User: How can a small helical and stranded binder meet a surface that mixes exposed backbone, greasy patches and charged side chains? The target is the NIF system FeS cluster assembly NifU N-terminal domain-containing protein from Mycoplasma amphoriforme.

Target: MDNFDFYLKIKDHQIIDIKYCGEGCVISISANEILCENILEKSQTKAIKIFENFLQLVTTGKPILKSALPEIFFVFDKLYLQPGRINCASLATNSLLKFLESHS

Starting minibinder, 68 residues: DLEELLELLARARRRRRRRERAEILRRIIEIFFENNEADIRVRFGEEEAAELLEAARRRGDEVYRLRV

Predicted structure:
Amino acid sequence: MDNFDFYLKIKDHQIIDIKYCGEGCVISISANEILCENILEKSQTKAIKIFENFLQLVTTGKPILKSALPEIFFVFDKLYLQPGRINCASLATNSLLKFLESHS
Amino acid sequence: DLEELLELLARARRRRRRRERAEILRRIIEIFFENNEADIRVRFGEEEAAELLEAARRRGDEVYRLRV
Repeated sequence: MDNFDFYLKIKDHQIIDIKYCGEGCVISISANEILCENILEKSQTKAIKIFENFLQLVTTGKPILKSALPEIFFVFDKLYLQPGRINCASLATNSLLKFLESHS
Repeated sequence: DLEELLELLARARRRRRRRERAEILRRIIEIFFENNEADIRVRFGEEEAAELLEAARRRGDEVYRLRV
């Protein structure tokens, strides 16, 4: 069972720091690493767009808008072929998206 | 091999080597998809999270905690 805590510092609608800790599988850890690296110092609006595009990528194999999603995320572009893994890869993204939408 | 890459990832995070982290992450995911490996469970991020919390405490910064 994957268990994580995320810690965010937000200032002027920008994510100025983000870290996580916990326990999970390789896919969830890799997704968490890529998420934190690529939303750091982004506005909440840009982070939300990244989350939405990543969720589309892991469920369908394509983002909504390719230019909105940093290239490293595309290492997951075949994950949709393994439906049992999609929840694992999207767990943190879904939670972070809901959080930022409620605090923007 | 996968466990070694996860250890290298942890070290690269601590040394702030961004390109090395990206290369390690690509390699980890490639191995996962090539081998259809059973999940290896790992504990990750404790030191970095503690550093964020301690720095925020010292500065009086607000930190949002999200249980996932």

Model: It has to cover nonpolar surface while finding partners for the polar groups it takes out of water. Every structure and outcome here is computed, not measured. Each round is compared with the reference, the best design so far. Substitutions are in the binder, and the residues they touch are the target's.

User: Round 1 is A49V. Ala49, in the binder's third helix, rests on target Tyr7 and Cys21. What happens?

Model: Predicted affinity is about the same, so the starting design remains the reference. Valine also reaches target Lys19 and Tyr20, apparently without net benefit.

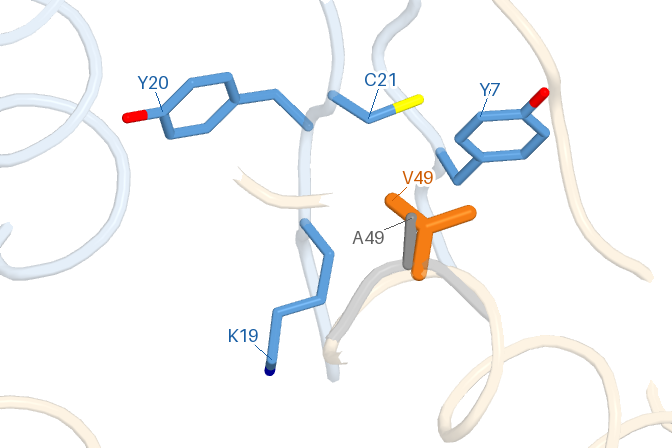
A49V, with the old side chain gray, the new one orange, and target Tyr7, Lys19, Tyr20 and Cys21 blue. The close-ups each come from a single predicted structure, whose polar contacts are dashed; a bond that most other predictions lack is treated as absent in the text.

User: Round 2 pairs F33M with R41Q. Phe33 touches target Lys78, Leu79 and Gln82; Arg41 forms salt bridges with Asp2 and Glu23.

Model: The pair ties in silico and is set aside. Methionine keeps Leu79 and Gln82. Glutamine loses the bridges but hydrogen-bonds to the backbone of target Met1 and Cys25, which may compensate.

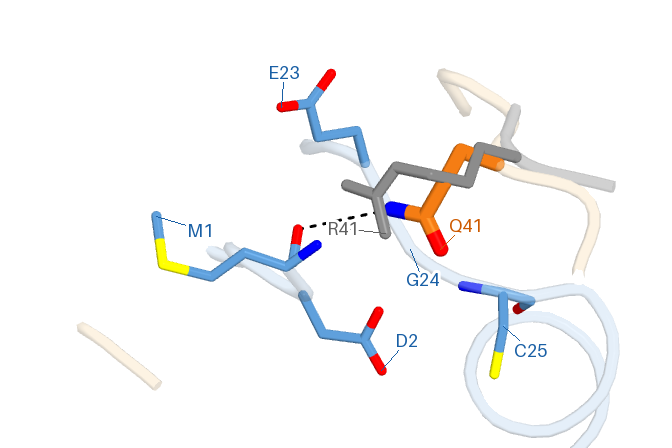
R41Q beside target Met1, Asp2, Glu23, Gly24 and Cys25.

User: Round 3 is E46Y, in the third helix, where Glu46 lies against target Cys21.

Model: This is predicted to stabilize the complex and becomes the reference. Tyrosine contacts target Lys19 and Tyr20, with a backbone hydrogen bond to Tyr20. Any residue has that backbone, so the ring may help by seating the segment better.

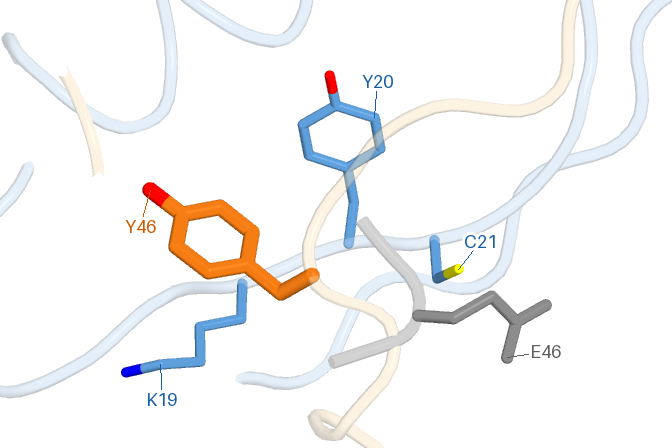
E46Y with target Lys19, Tyr20 and Cys21.

User: Round 4 combines L2I, A56D and V68D. Leu2 touches target Val26, Ala56 has no steady partner, and Val68 nestles among Phe4, Phe6, Leu91, Ala92 and Ser95.

Model: Predicted affinity falls sharply. Ile2 loses Val26, while Asp56 bridges to target Lys9. Asp68 hydrogen-bonds to Ser95 but stops packing against both phenylalanines. A charge in that greasy pocket is the likeliest cost, though it is not isolated.

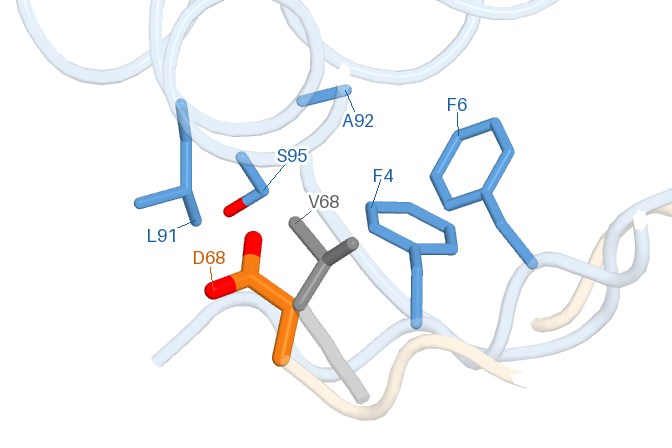
V68D among target Phe4, Phe6, Leu91, Ala92 and Ser95.

User: Round 5 brings A22R, F32W and F44W. Ala22 grazes target Ile72, Phe32 touches Ile27 and Arg85, and Phe44 lies on target Ile29 and Glu33.

Model: The trio outperforms in silico and is carried forward. Arg22 bridges to target Glu37, Trp32 adds Leu79, and Trp44 hydrogen-bonds to Tyr20 and Glu33. Tryptophan's broad ring and NH donor plausibly suit this partly polar surface, but the three share the credit.

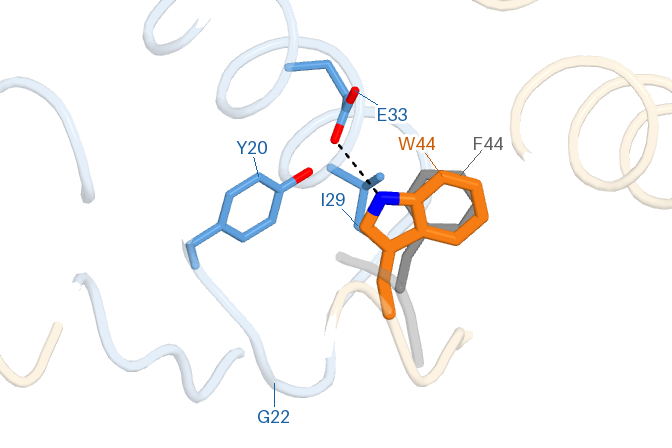
F44W with target Tyr20, Gly22, Ile29 and Glu33.

User: What about V42A, L52F and Y64E in round 6? Val42 touches target Ile29; Leu52 spans Tyr7, Lys9 and Asp17 through Lys19; Tyr64 covers Ile10, Phe99 and His103.

Model: The model sees little difference, and the reference stands. Ala42 loses target Ile29, Phe52 loses Lys9 and Ile18, and Glu64 packs only against Phe99. Backbone hydrogen bonds survive at binder positions 42 and 64, perhaps explaining the tolerance.

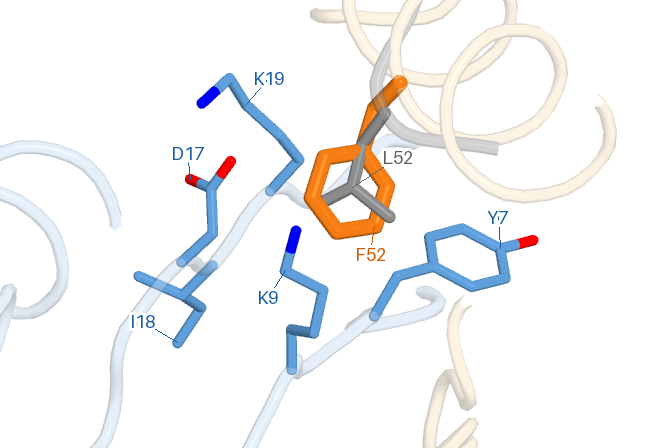
L52F near target Tyr7, Lys9, Asp17, Ile18 and Lys19.

User: Round 7 has F33I, D39S and L66F. Phe33 meets target Lys78 and Leu79, Asp39 brushes Val26, and Leu66 sits against Ser95, Leu96 and Phe99.

Model: Together they are expected to hurt. Ile33 moves to target Gln82 and Arg85, Ser39 touches Cys25, and Phe66 adds packing with Phe6 and Leu8. Lost aromatic cover at 33 or crowding at 66 could be responsible.

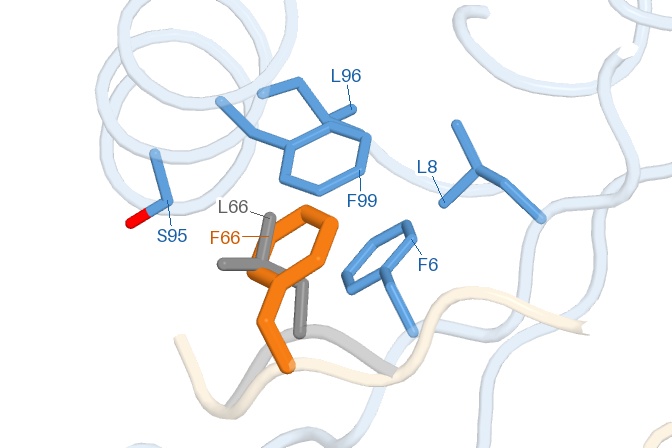
L66F among target Phe6, Leu8, Ser95, Leu96 and Phe99.

User: Round 8 changes that same second-strand leucine alone, with L66V.

Model: Predicted affinity holds level, and leucine stays. Valine keeps the same partners and the backbone bond to target Phe6, so a smaller aliphatic group seems sufficient.

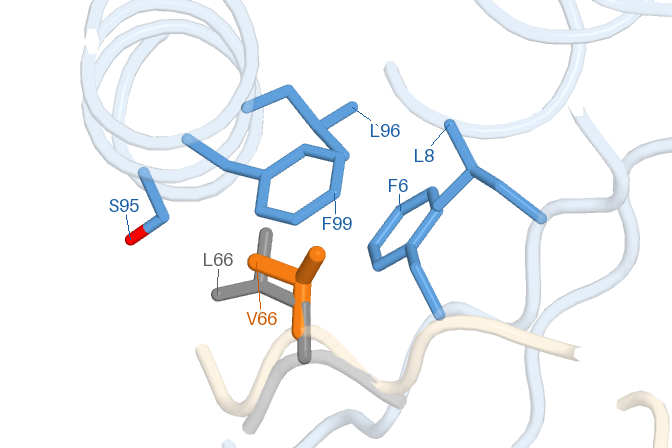
L66V among target Phe6, Leu8, Ser95, Leu96 and Phe99.

User: Round 9 is L6Q with L53Y. Leu6 skims target Val26, and Leu53 leans on Tyr7.

Model: This design is much less likely to bind, by the model. Gln6 has no steady partner, and Tyr53 still meets Tyr7. The contacts do not explain so large a drop.

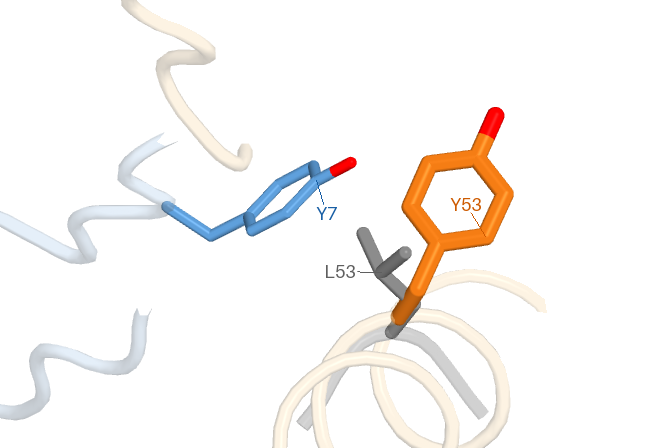
L53Y beside target Tyr7.

User: Round 10 puts R21N and W32Y in the second helix. Arg21 bridges to target Glu33 and Glu37; Trp32 covers Ile27, Leu79 and Arg85.

Model: The pair underperforms in silico. Asn21 loses both bridges, and Tyr32 hydrogen-bonds to Arg85 but gives up Leu79. Either weaker charge pairing or reduced nonpolar cover could account for it.

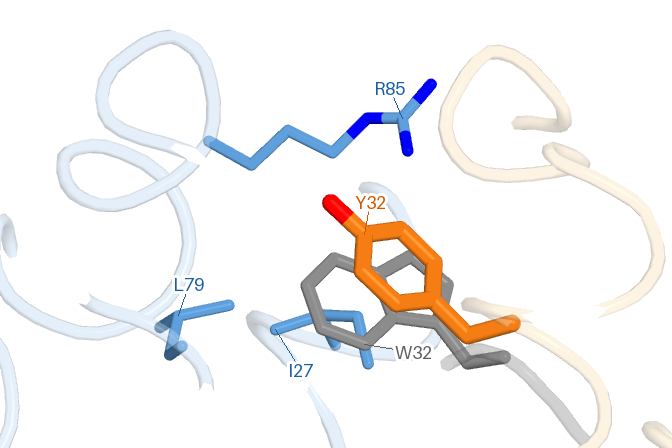
W32Y with target Ile27, Leu79 and Arg85.

User: Round 11 joins I40V, R41H and L66K. Ile40 pairs its backbone with target Val26, Arg41 bridges to Asp2 and Glu23, and Leu66 meets Ser95, Leu96 and Phe99.

Model: They are predicted to destabilize the complex greatly. Val40 loses its backbone bond, His41 trades the bridges for a hydrogen bond to Asp2, and Lys66 keeps leucine's partners. Charge among those largely nonpolar neighbours may be costly, as may the loosened loop at 40.

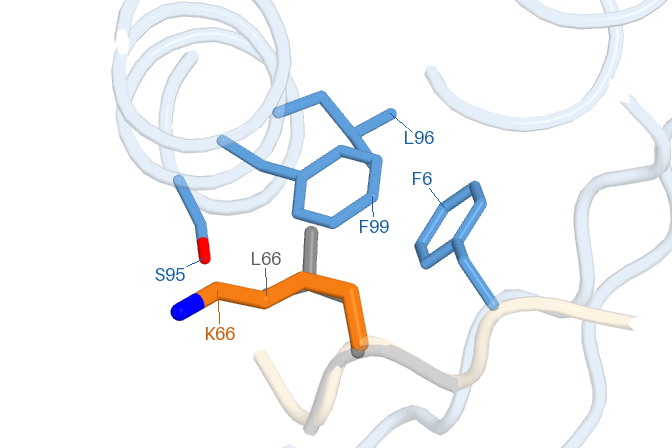
L66K among target Phe6, Ser95, Leu96 and Phe99.

User: Round 12 tries I29M, R41N and L66F. Binder Ile29 touches target Ser30, Val75 and Phe76; Arg41 and Leu66 have the partners just described.

Model: Predicted affinity falls steeply. Met29 exchanges Ser30 for target Ile27, Asn41 loses the bridges, and Phe66 again adds Phe6 and Leu8. This is a second setback involving L66F, which suggests crowding without proving it.

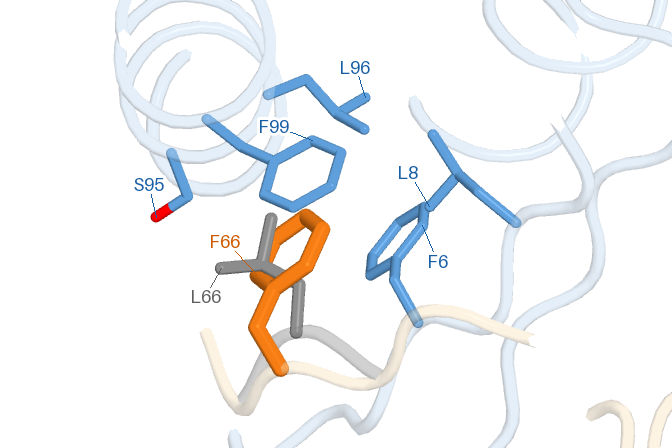
L66F with target Phe6, Leu8, Ser95, Leu96 and Phe99.

User: Round 13 is D39S, R41Q and A49G. Asp39 brushes target Val26, Arg41 bridges to Asp2 and Glu23, and Ala49 rests on Tyr7 and Cys21.

Model: These are expected to hurt badly. Ser39 has no steady contact, Gln41 retains only target Gly24, and Gly49 hardly reaches the surface. Since R41Q is tolerated in round 2, suspicion leans toward the serine or the glycine, which tends to loosen helices.

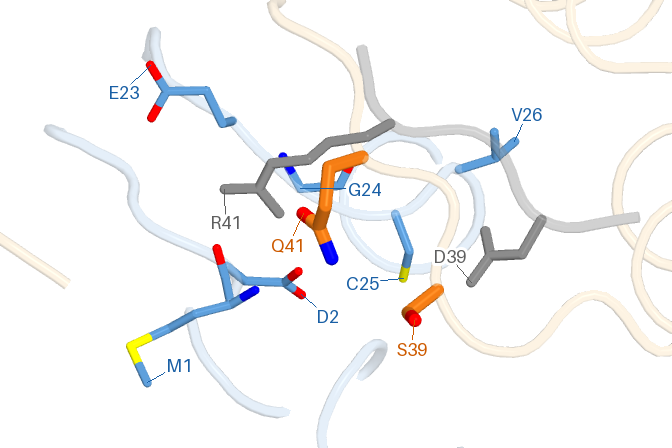
R41Q and D39S near target Met1, Asp2 and Glu23 through Val26.

User: Round 14 is E62P, in a binder loop that only grazes target Leu8 and Lys9.

Model: It is about as likely to bind, by the model, and is not kept. Proline makes the same faint contacts, and the loop seems to accept its rigidity.

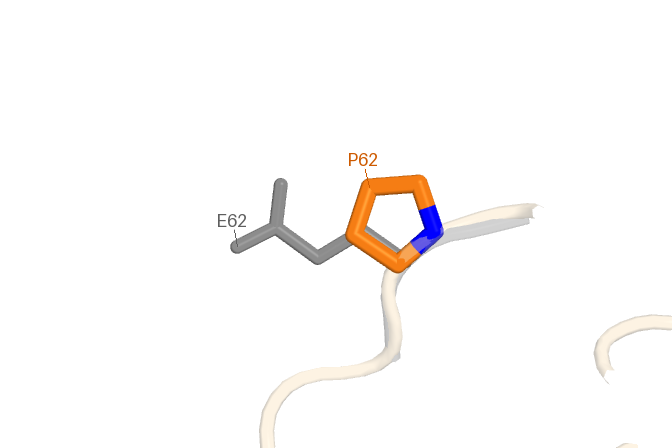
E62P, with no target residue close enough to draw.

User: And E62D in round 15, at the same lightly touching glutamate?

Model: Predicted affinity is essentially unchanged, as is the reference. Aspartate also just skims Leu8 and Lys9, suggesting this side chain contributes little.

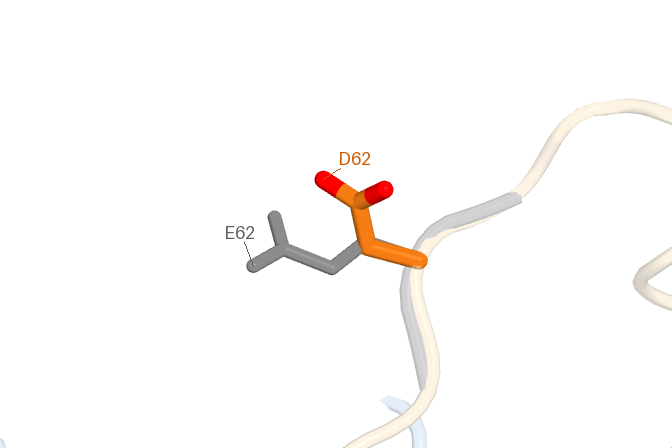
E62D, with no target residue near enough to show.

User: Round 16 couples R13H and D39R. Arg13 bridges to target Glu33, and Asp39 lies lightly against Val26.

Model: The pair underperforms severely in silico. His13 loses contact, Arg39 bridges to target Asp2 and Glu23, and the binder shifts, losing both bridges from its Arg21. The new attraction may pull it out of a better placement.

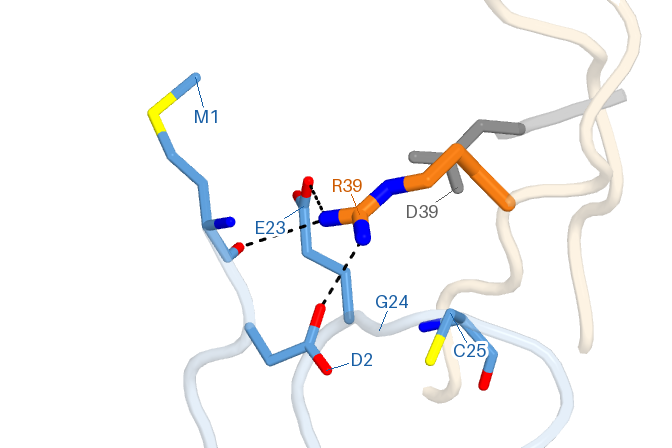
D39R near target Met1, Asp2 and Glu23 through Cys25, with the old binder laid onto the new pose.

User: Round 17 couples R13S and R41H. Arg13 bridges to target Glu33, and Arg41 to Asp2 and Glu23.

Model: Predicted affinity rises, making this the reference. Ser13 scarcely reaches Glu33, while His41 hydrogen-bonds to Glu23 and lies against target Met1 and Gly24. Binder Asp39 gains a hydrogen bond to the backbone of target Val26. A better local fit may outweigh the lost bridges, though neither substitution is tested alone.

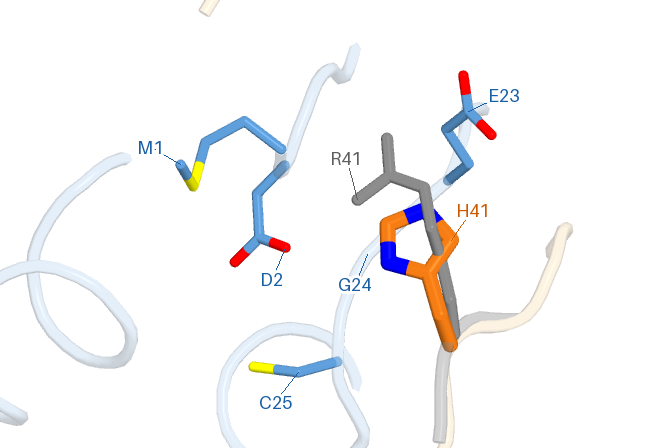
R41H beside target Met1, Asp2, Glu23, Gly24 and Cys25.

User: Round 18 is E48D. Glu48, in the third helix, lies against target Lys19.

Model: It is predicted to destabilize the complex strongly. Asp48 has no steady contact, and binder Trp44 loses its hydrogen bond to target Tyr20. Aspartate keeps the charge, but its shorter reach and weaker helix preference probably unsettle this region.

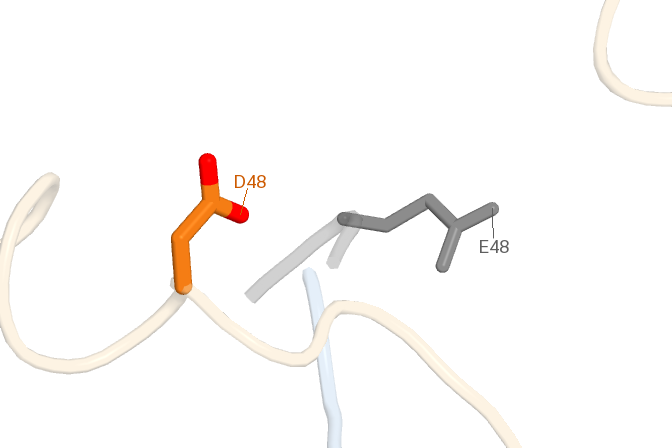
E48D, with the old binder laid onto the new pose and no target residue close enough to draw.

User: Round 19 combines A38P, I40V and Y64E. Ala38 has no steady partner, Ile40 pairs with the backbone of target Val26, and Tyr64 covers Ile10, Phe99 and His103.

Model: The result is far less likely to bind, by the model. Pro38 grazes target Arg85, Val40 keeps its backbone bond, and Glu64 loses Ile10 and His103. Binder Asp39 and His41 lose their hydrogen bonds. Because Y64E is tolerated in round 6, a distorted loop seems the likelier cause.

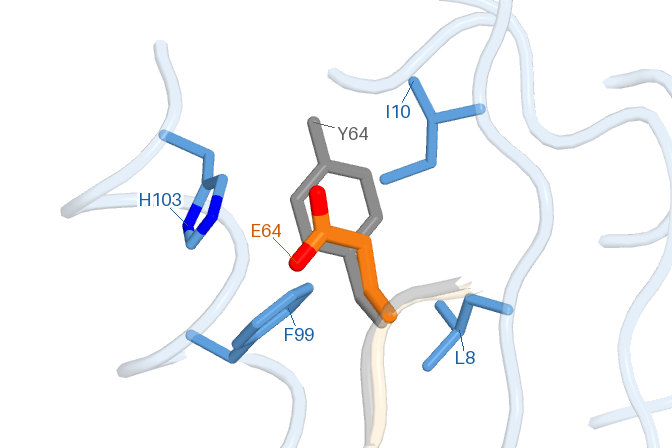
Y64E with target Leu8, Ile10, Phe99 and His103.

User: Which design is best overall?

Model: The round 17 design, carrying R13S, A22R, F32W, R41H, F44W and E46Y. It far outperforms the start in silico, and its interface is confidently predicted.

Final sequence: DLEELLELLARASRRRRRRERREILRRIIEIWFENNEADIHVRWGYEEAAELLEAARRRGDEVYRLRV

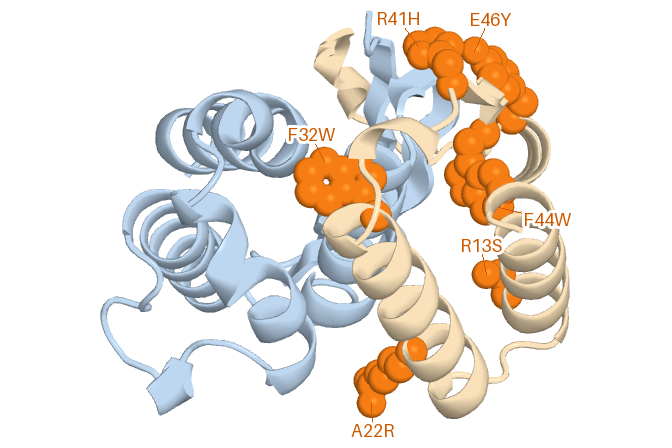
The final complex, with the target pale blue, the binder pale orange, and side chains that differ from the start as orange spheres.

User: What does this target want from a binder?

Model: The predictions favor backbone pairing along two stretches: binder positions 40, 42 and 44 with target Val26, Gly24 and Gly22, and positions 64, 66 and 68 with target Leu8, Phe6 and Phe4. Aliphatic side chains suit 66 and 68, which face a largely nonpolar groove.

They also favor tyrosine at 46 and glutamate over aspartate at 48, both supported by single substitutions. Grouped substitutions point to tryptophans at 32 and 44, histidine at 41 alongside serine at 13, and arginines at 21 and 22 facing the acidic patch of target Glu33 and Glu37. Binder Ile29 and Phe33 supply nonpolar cover nearby, while position 62 is permissive.

The designs the model disfavors put charge at 66 or 68, phenylalanine at 66 or glycine at 49, alter the loop from 38 to 40, or replace the leucines at 6 and 53 together. Those warnings come from combined substitutions, so individual blame remains uncertain. Extra contacts or salt bridges alone do not ensure higher predicted affinity.